The binding site on this bacterial stress-response A/B barrel domain-containing protein poses an awkward chemical problem. It is a mostly helical surface where a few small residues (proline, valine, glycine and alanine) lie among charged and polar ones. A binder has to cover that modest nonpolar patch while accommodating neighbors that are comfortable in water.

The target sequence is: MVKHIVMFKLKEEFNGKTARENAEEAKARAEQLKDLVPSVEKMEVVCNAPAADGTNYELALICDFQDMAGLDAYQKHPEHVKFGAFISQMRESRACIDYEY

The starting design, a 91-residue minibinder, is: NLLKEEMIALLEYFKHEYGANFAKEMAEEMAKKLTGPAKGLALLIIKGEQTDESHEQAVNAMSDEDMNENYDEIFAAAMEYFIEYMGAQNQ

The two are predicted to dock like this:
Amino acid sequence: MVKHIVMFKLKEEFNGKTARENAEEAKARAEQLKDLVPSVEKMEVVCNAPAADGTNYELALICDFQDMAGLDAYQKHPEHVKFGAFISQMRESRACIDYEY
Amino acid sequence: NLLKEEMIALLEYFKHEYGANFAKEMAEEMAKKLTGPAKGLALLIIKGEQTDESHEQAVNAMSDEDMNENYDEIFAAAMEYFIEYMGAQNQ
């Protein structure tokens, strides 16, 4: 199995919305990927807690794939590219770790 | 028009992630495969400067109706080039 964890730090404001508001919209869009991308075994999408440190990253995607080929298929999938284009407009930083288990 | 907004965002994403020449090279390959209004968009991208403003202007030159009718074909052609590009980068 492969675990893919990605976190996004968002702009303080984008399109008249706060980073938190934009993270919630991004969460709703990202959650569709688990149903649209066949190689996704499991996906959890979470936002930084309202009471947590505001300097934390705002959004995380925690995904499971059968193998590295499944992760590659996900990253190349048209629906994943659409999400990437969406989040890129409001993203300040991205961090990622992939590990086998 | 939400589809125009998505196309503009896609062009900005590709330019930001893969460079100014990526969008032009993508449009050149798309123009070989597309027809009608979809090809027209590709030709405008090839002809113009590779800036966010120029790409936005090219997308907005297309009517809302033409974008709605052609979006899927345009997106599929762009994705075909992207997948080939990504395969070449793994070398």

The target–binder structures here are computer models, so every binding outcome is predicted rather than measured.

The binder starts with two helices on the site. From helix 1, Ala9, Tyr13, Phe14 and Glu17 meet the target between Val81 and Arg91. From helix 5, Phe75, Met79, Phe82 and Met86 meet it between Lys76 and Lys82. Each trial mutates the best binder so far, called the baseline, and is compared with it.

## Trial 1: positions 13 and 83

Changing tyrosine 13 to glutamine and isoleucine 83 to tyrosine gives a design that ranks worse. Tyr13 on helix 1 lies across the target's Val81, Gly84, Ala85 and Ser88, while Ile83 on helix 5 has no consistent target contact. The variant cannot be placed reliably, so its contacts are unknown. Losing the broad ring at position 13 is a plausible cause, though the two mutations are not separated.

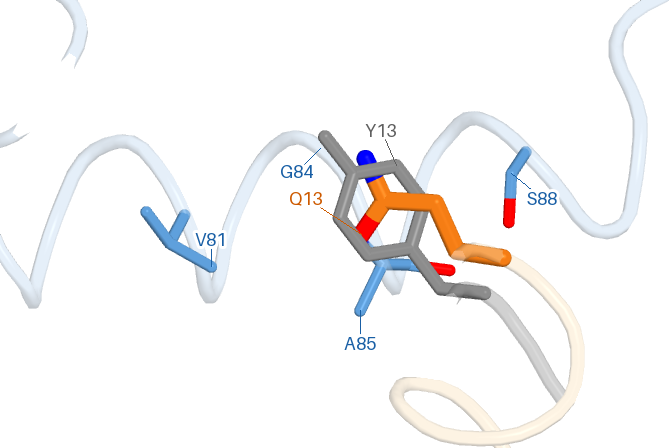
Tyrosine 13 to glutamine near target Val81, Gly84, Ala85 and Ser88, with the old side chain gray, the new one orange and target residues blue. The close-ups each come from a single predicted structure, whose polar contacts are dashed; the text counts only contacts that most of the models share.

## Trial 2: position 75

Mutating phenylalanine 75 to isoleucine is expected to reduce affinity. The ring, on helix 5, rests against the target's Pro78 and Lys82, and with isoleucine the model finds no trustworthy binding arrangement. Both side chains are hydrophobic, which suggests that size or flatness also matters here.

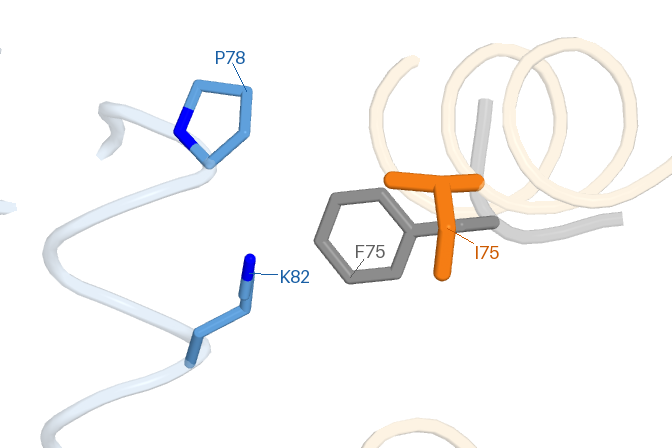
Phenylalanine 75 to isoleucine, with target Pro78 and Lys82.

## Trial 3: position 87

With glycine 87 to aspartate, the design ranks better. Glycine, near the end of helix 5, makes no lasting target contact, whereas aspartate forms a salt bridge with the target's Lys76. The gain probably comes from pairing opposite charges without giving up an existing side chain. Asp87 joins the baseline.

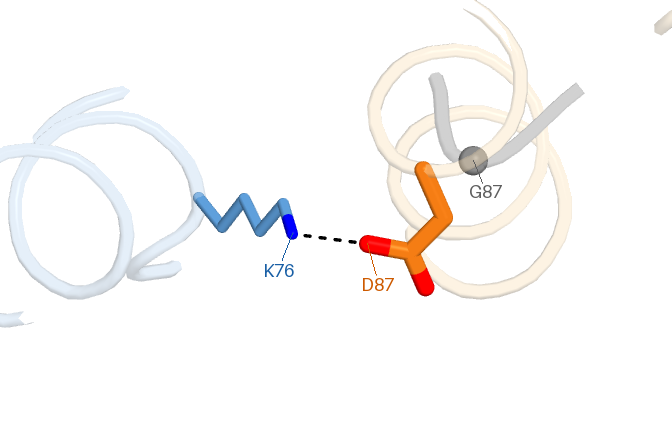
Glycine 87 to aspartate, with target Lys76.

## Trial 4: position 86

The mutation of methionine 86 to glycine is predicted to destabilize the complex. Met86 on helix 5 lies against the target's Lys76, which glycine hardly reaches. Lysine has a hydrocarbon stem as well as a charged tip, and uncovering it may be costly. Glycine could also loosen the helix. The binder's Tyr13 gains packing on target Val81 in this model, but that does not make up the difference.

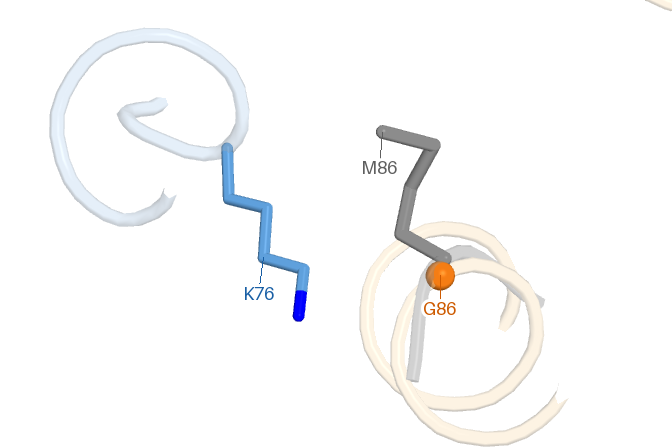
Methionine 86 to glycine, with target Lys76.

## Trial 5: position 75

The variant with phenylalanine 75 to methionine ranks far worse. Where the baseline sets a ring against the target's Pro78 and Lys82, this design has no dependable placement at all. A flexible nonpolar chain seems a poor substitute for a rigid aromatic face.

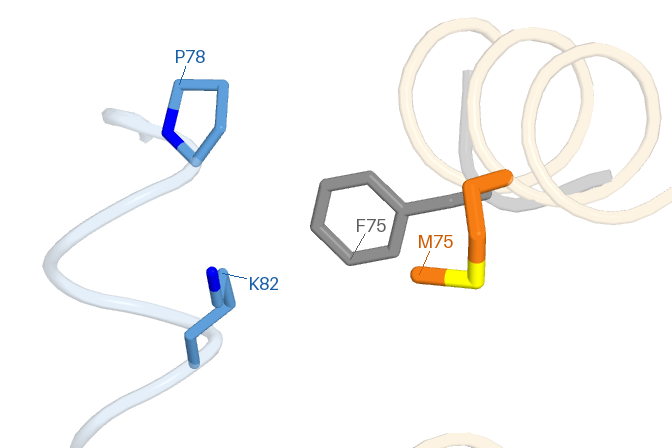
Phenylalanine 75 to methionine, with target Pro78 and Lys82.

## Trial 6: position 14

Changing phenylalanine 14 to methionine is expected to give a weaker binder. Phe14 on helix 1 presses on the target's Val81, while methionine keeps no regular contact with the target. The flexible chain may simply fail to stay against the valine. The baseline is unchanged.

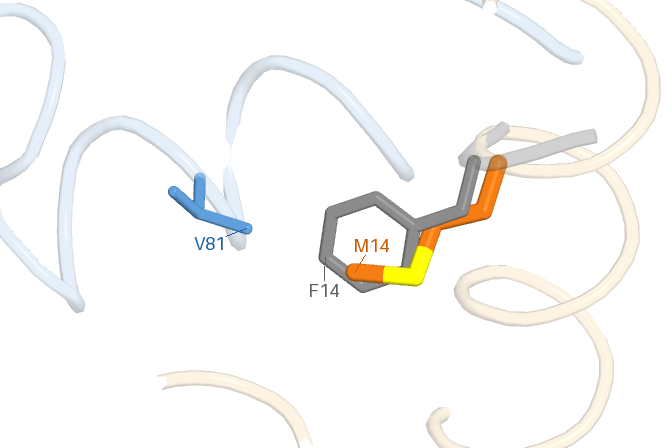
Phenylalanine 14 to methionine, with target Val81.

## Trial 7: position 10

Mutating leucine 10 to valine is expected to enhance affinity. Leucine, on helix 1, only grazes the target's Val81 and Ala85, but the smaller valine settles against Ala85. The binder also gains packing from Glu6 onto target Lys82 and from Tyr13 onto target Val81. One reading is that a shorter side chain lets the whole helix sit more snugly. Val10 is carried forward with Asp87.

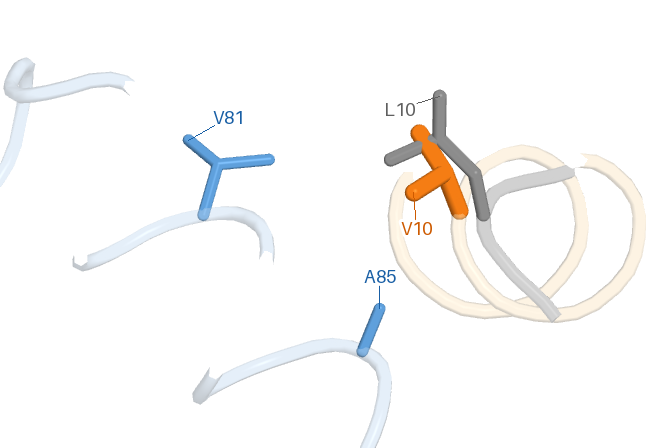
Leucine 10 to valine, with target Val81 and Ala85.

## Trial 8: positions 12 and 14

A design combining glutamate 12 to isoleucine with phenylalanine 14 to leucine is superior by the score. Both sit on helix 1. Position 12 has no sustained target contact before or after, and Leu14 only brushes the target's Val81, where phenylalanine packs against it. The contacts do not explain the gain, and neither mutation can be credited alone. Both enter the baseline.

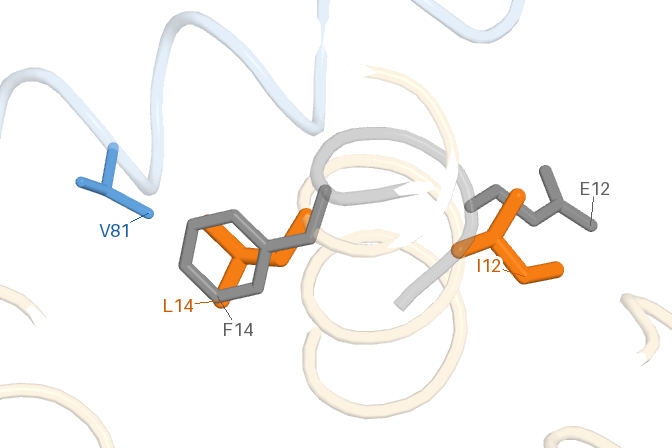
Phenylalanine 14 to leucine and glutamate 12 to isoleucine, with target Val81.

## Trial 9: position 75

Changing phenylalanine 75 to serine is predicted to destabilize the complex greatly. No reliable bound arrangement emerges for the variant. Small, polar serine presumably cannot replace the surface that the ring offers to the target's Pro78 and the stem of its Lys82.

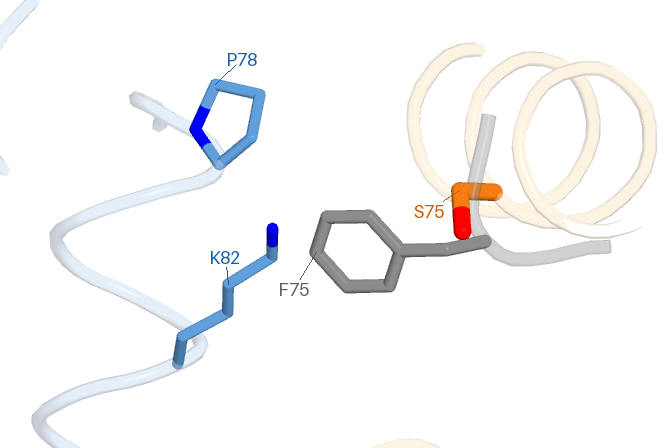
Phenylalanine 75 to serine, with target Pro78 and Lys82.

## Trial 10: positions 2 and 75

Together, leucine 2 to glutamate and phenylalanine 75 to methionine are expected to make a much weaker binder. Position 2, at the start of helix 1, has no stable target contact in either form. Met75 loses the target's Pro78 and only skims its Lys82. Position 75 is the likelier cause, since the same methionine alone ranks far worse on an earlier baseline.

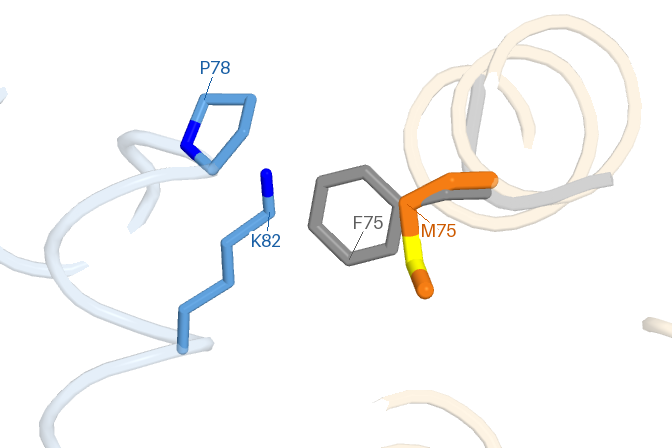
Phenylalanine 75 to methionine in the double mutant, with target Pro78 and Lys82.

## Trial 11: position 6

The mutation of glutamate 6 to aspartate leaves the design far inferior by the score. Glu6 on helix 1 packs against the target's Lys82, while aspartate holds no contact. Two other interactions also disappear: binder Ala9 against target Gln89, and the baseline's hydrogen bond from binder Asn90 to target Asp72. Aspartate keeps the charge but is one methylene shorter, so reach appears to matter, and the distant losses suggest a shift in how the binder sits.

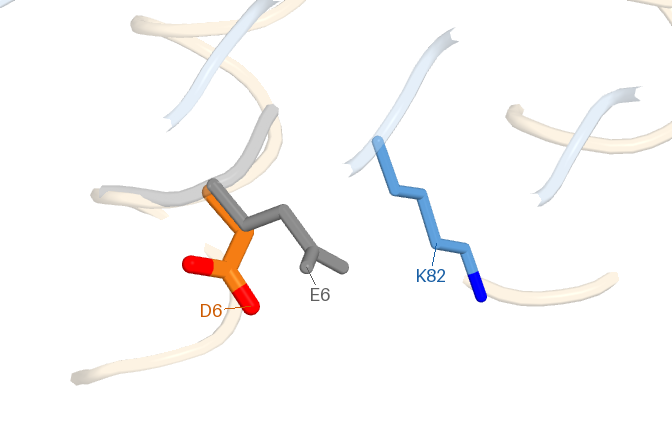
Glutamate 6 to aspartate, with target Lys82.

## Trial 12: positions 13 and 79

Pairing tyrosine 13 to asparagine with methionine 79 to glutamine is expected to reduce affinity sharply. In the baseline, Tyr13 covers the target's Val81, Gly84, Ala85 and Ser88, and Met79 on helix 5 meets its Pro78 and Val81. The variant's position on the target is too uncertain to read contacts from. Polar amides probably suit this largely nonpolar patch poorly, but each mutation's share is unknown.

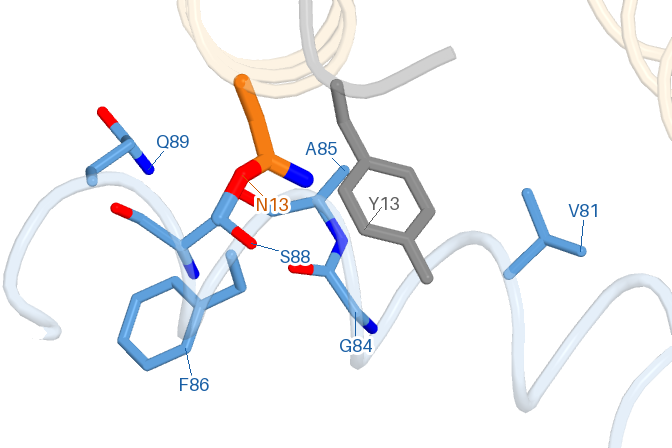
Tyrosine 13 to asparagine, with target Val81, Gly84, Ala85, Phe86, Ser88 and Gln89.

## Trial 13: positions 9 and 82

With alanine 9 to glutamine and phenylalanine 82 to alanine, the design ranks far worse. On helix 1, Ala9 touches the target's Ala85 and Gln89, and glutamine keeps only Gln89. On helix 5, Phe82 spans the target's Lys76 and Val81, and alanine loses both. The salt bridge from binder Glu17 to target Arg91 goes too. Extra bulk on one helix, a gap on the other, or both could be responsible.

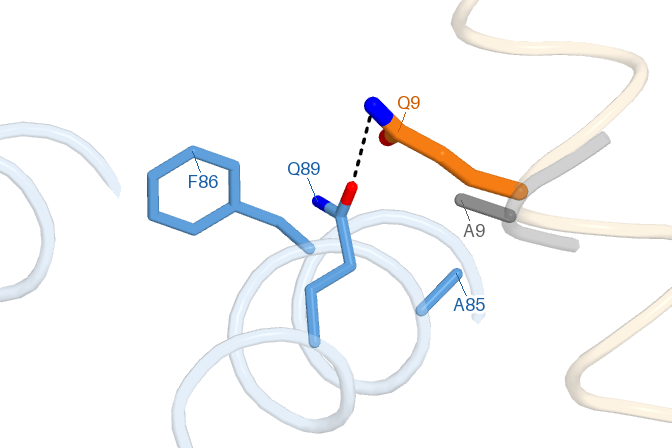
Alanine 9 to glutamine, with target Ala85, Phe86 and Gln89.

## Trial 14: position 44

Mutating leucine 44 to alanine leaves predicted affinity about the same. The position is on helix 3, and neither side chain engages the target consistently, which fits the neutral result. The baseline keeps Leu44.

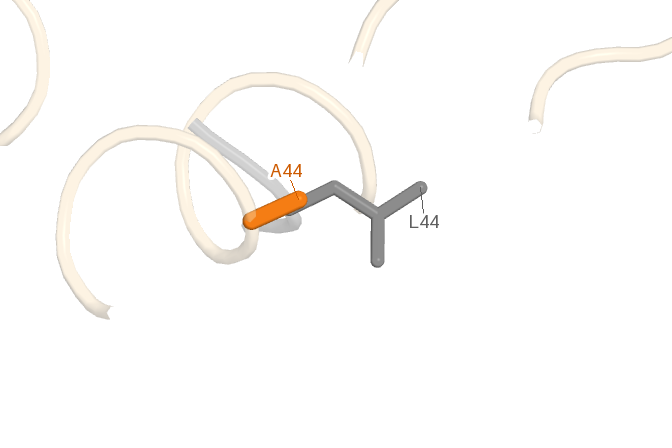
Leucine 44 to alanine, with no target residue close enough to draw.

## Trial 15: position 17

The variant with glutamate 17 to methionine ranks about level with the baseline. Glu17 on helix 1 forms a salt bridge with the target's Arg91, which methionine touches only lightly. This bridge may be worth little overall, perhaps because pairing the charges costs them favorable contact with water. Glu17 stays.

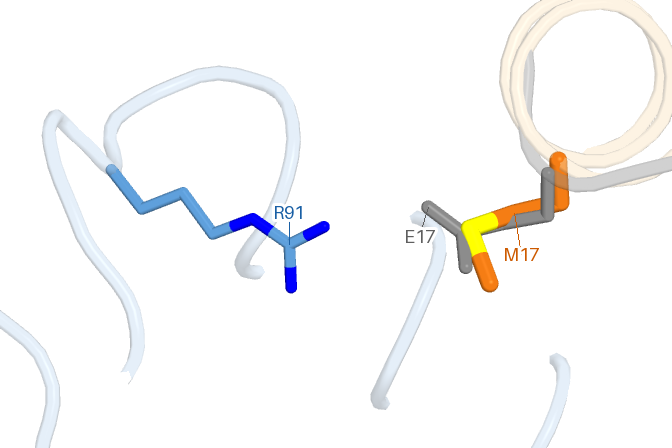
Glutamate 17 to methionine, with target Arg91.

## Trial 16: positions 82 and 87

Changing phenylalanine 82 to aspartate and aspartate 87 to serine is predicted to destabilize the complex severely. The binder's Asp82 loses target Val81 and scarcely meets target Lys76, while Ser87 gives up the salt bridge to that lysine. The links from binder Glu17 to target Arg91 and from binder Asn90 to target Asp72 also vanish. An acid at position 82 apparently cannot stand in for the ring and charge pair together, though the trial does not separate the two losses.

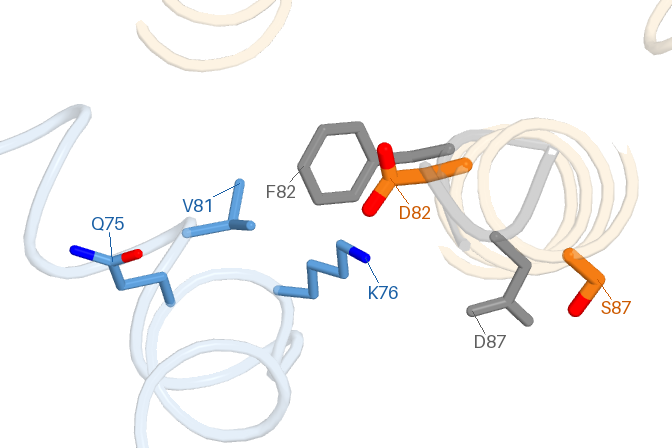
Phenylalanine 82 to aspartate and aspartate 87 to serine, with target Gln75, Lys76 and Val81.

## What the predictions favor

The best design is the baseline set in trial 8, which ranks far better than the start and has a confidently modeled interface. It carries leucine 10 to valine, glutamate 12 to isoleucine, phenylalanine 14 to leucine and glycine 87 to aspartate.

Its sequence is: NLLKEEMIAVLIYLKHEYGANFAKEMAEEMAKKLTGPAKGLALLIIKGEQTDESHEQAVNAMSDEDMNENYDEIFAAAMEYFIEYMDAQNQ

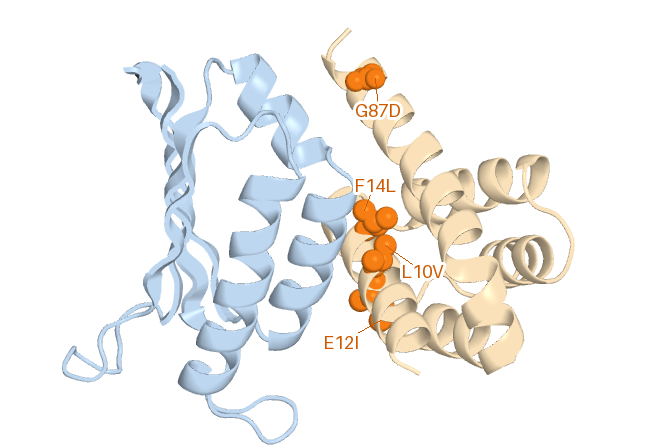
The final complex, with the target pale blue, the binder pale orange and side chains that differ from the start as orange spheres.

The predictions favor broad nonpolar side chains over the target's small residues and lysine stems. The clearest case is binder Phe75 on target Pro78 and Lys82, where isoleucine, methionine and serine all rank lower. The binder's Tyr13, Met79 and Phe82 surround target Val81 and look worth keeping, although that evidence comes from paired mutations. Opposite target Ala85, compact residues seem to fit: valine at binder position 10 and, less certainly, alanine at 9. Binder position 14 need not be aromatic, since leucine is accepted alongside Ile12, though methionine ranks below phenylalanine.

Around that patch, the models reward attention to the target's two lysines. Lys76 takes packing from binder Met86 and a salt bridge from Asp87, while Lys82 favors the full length of binder Glu6. The bridge from binder Glu17 to target Arg91 appears dispensable, and the hydrogen bond from binder Asn90 to target Asp72 is not tested directly. The changes to avoid, by these predictions, are shortening the side chains that reach the lysines and trading the rings at binder positions 13, 75 and 82 for small or polar groups.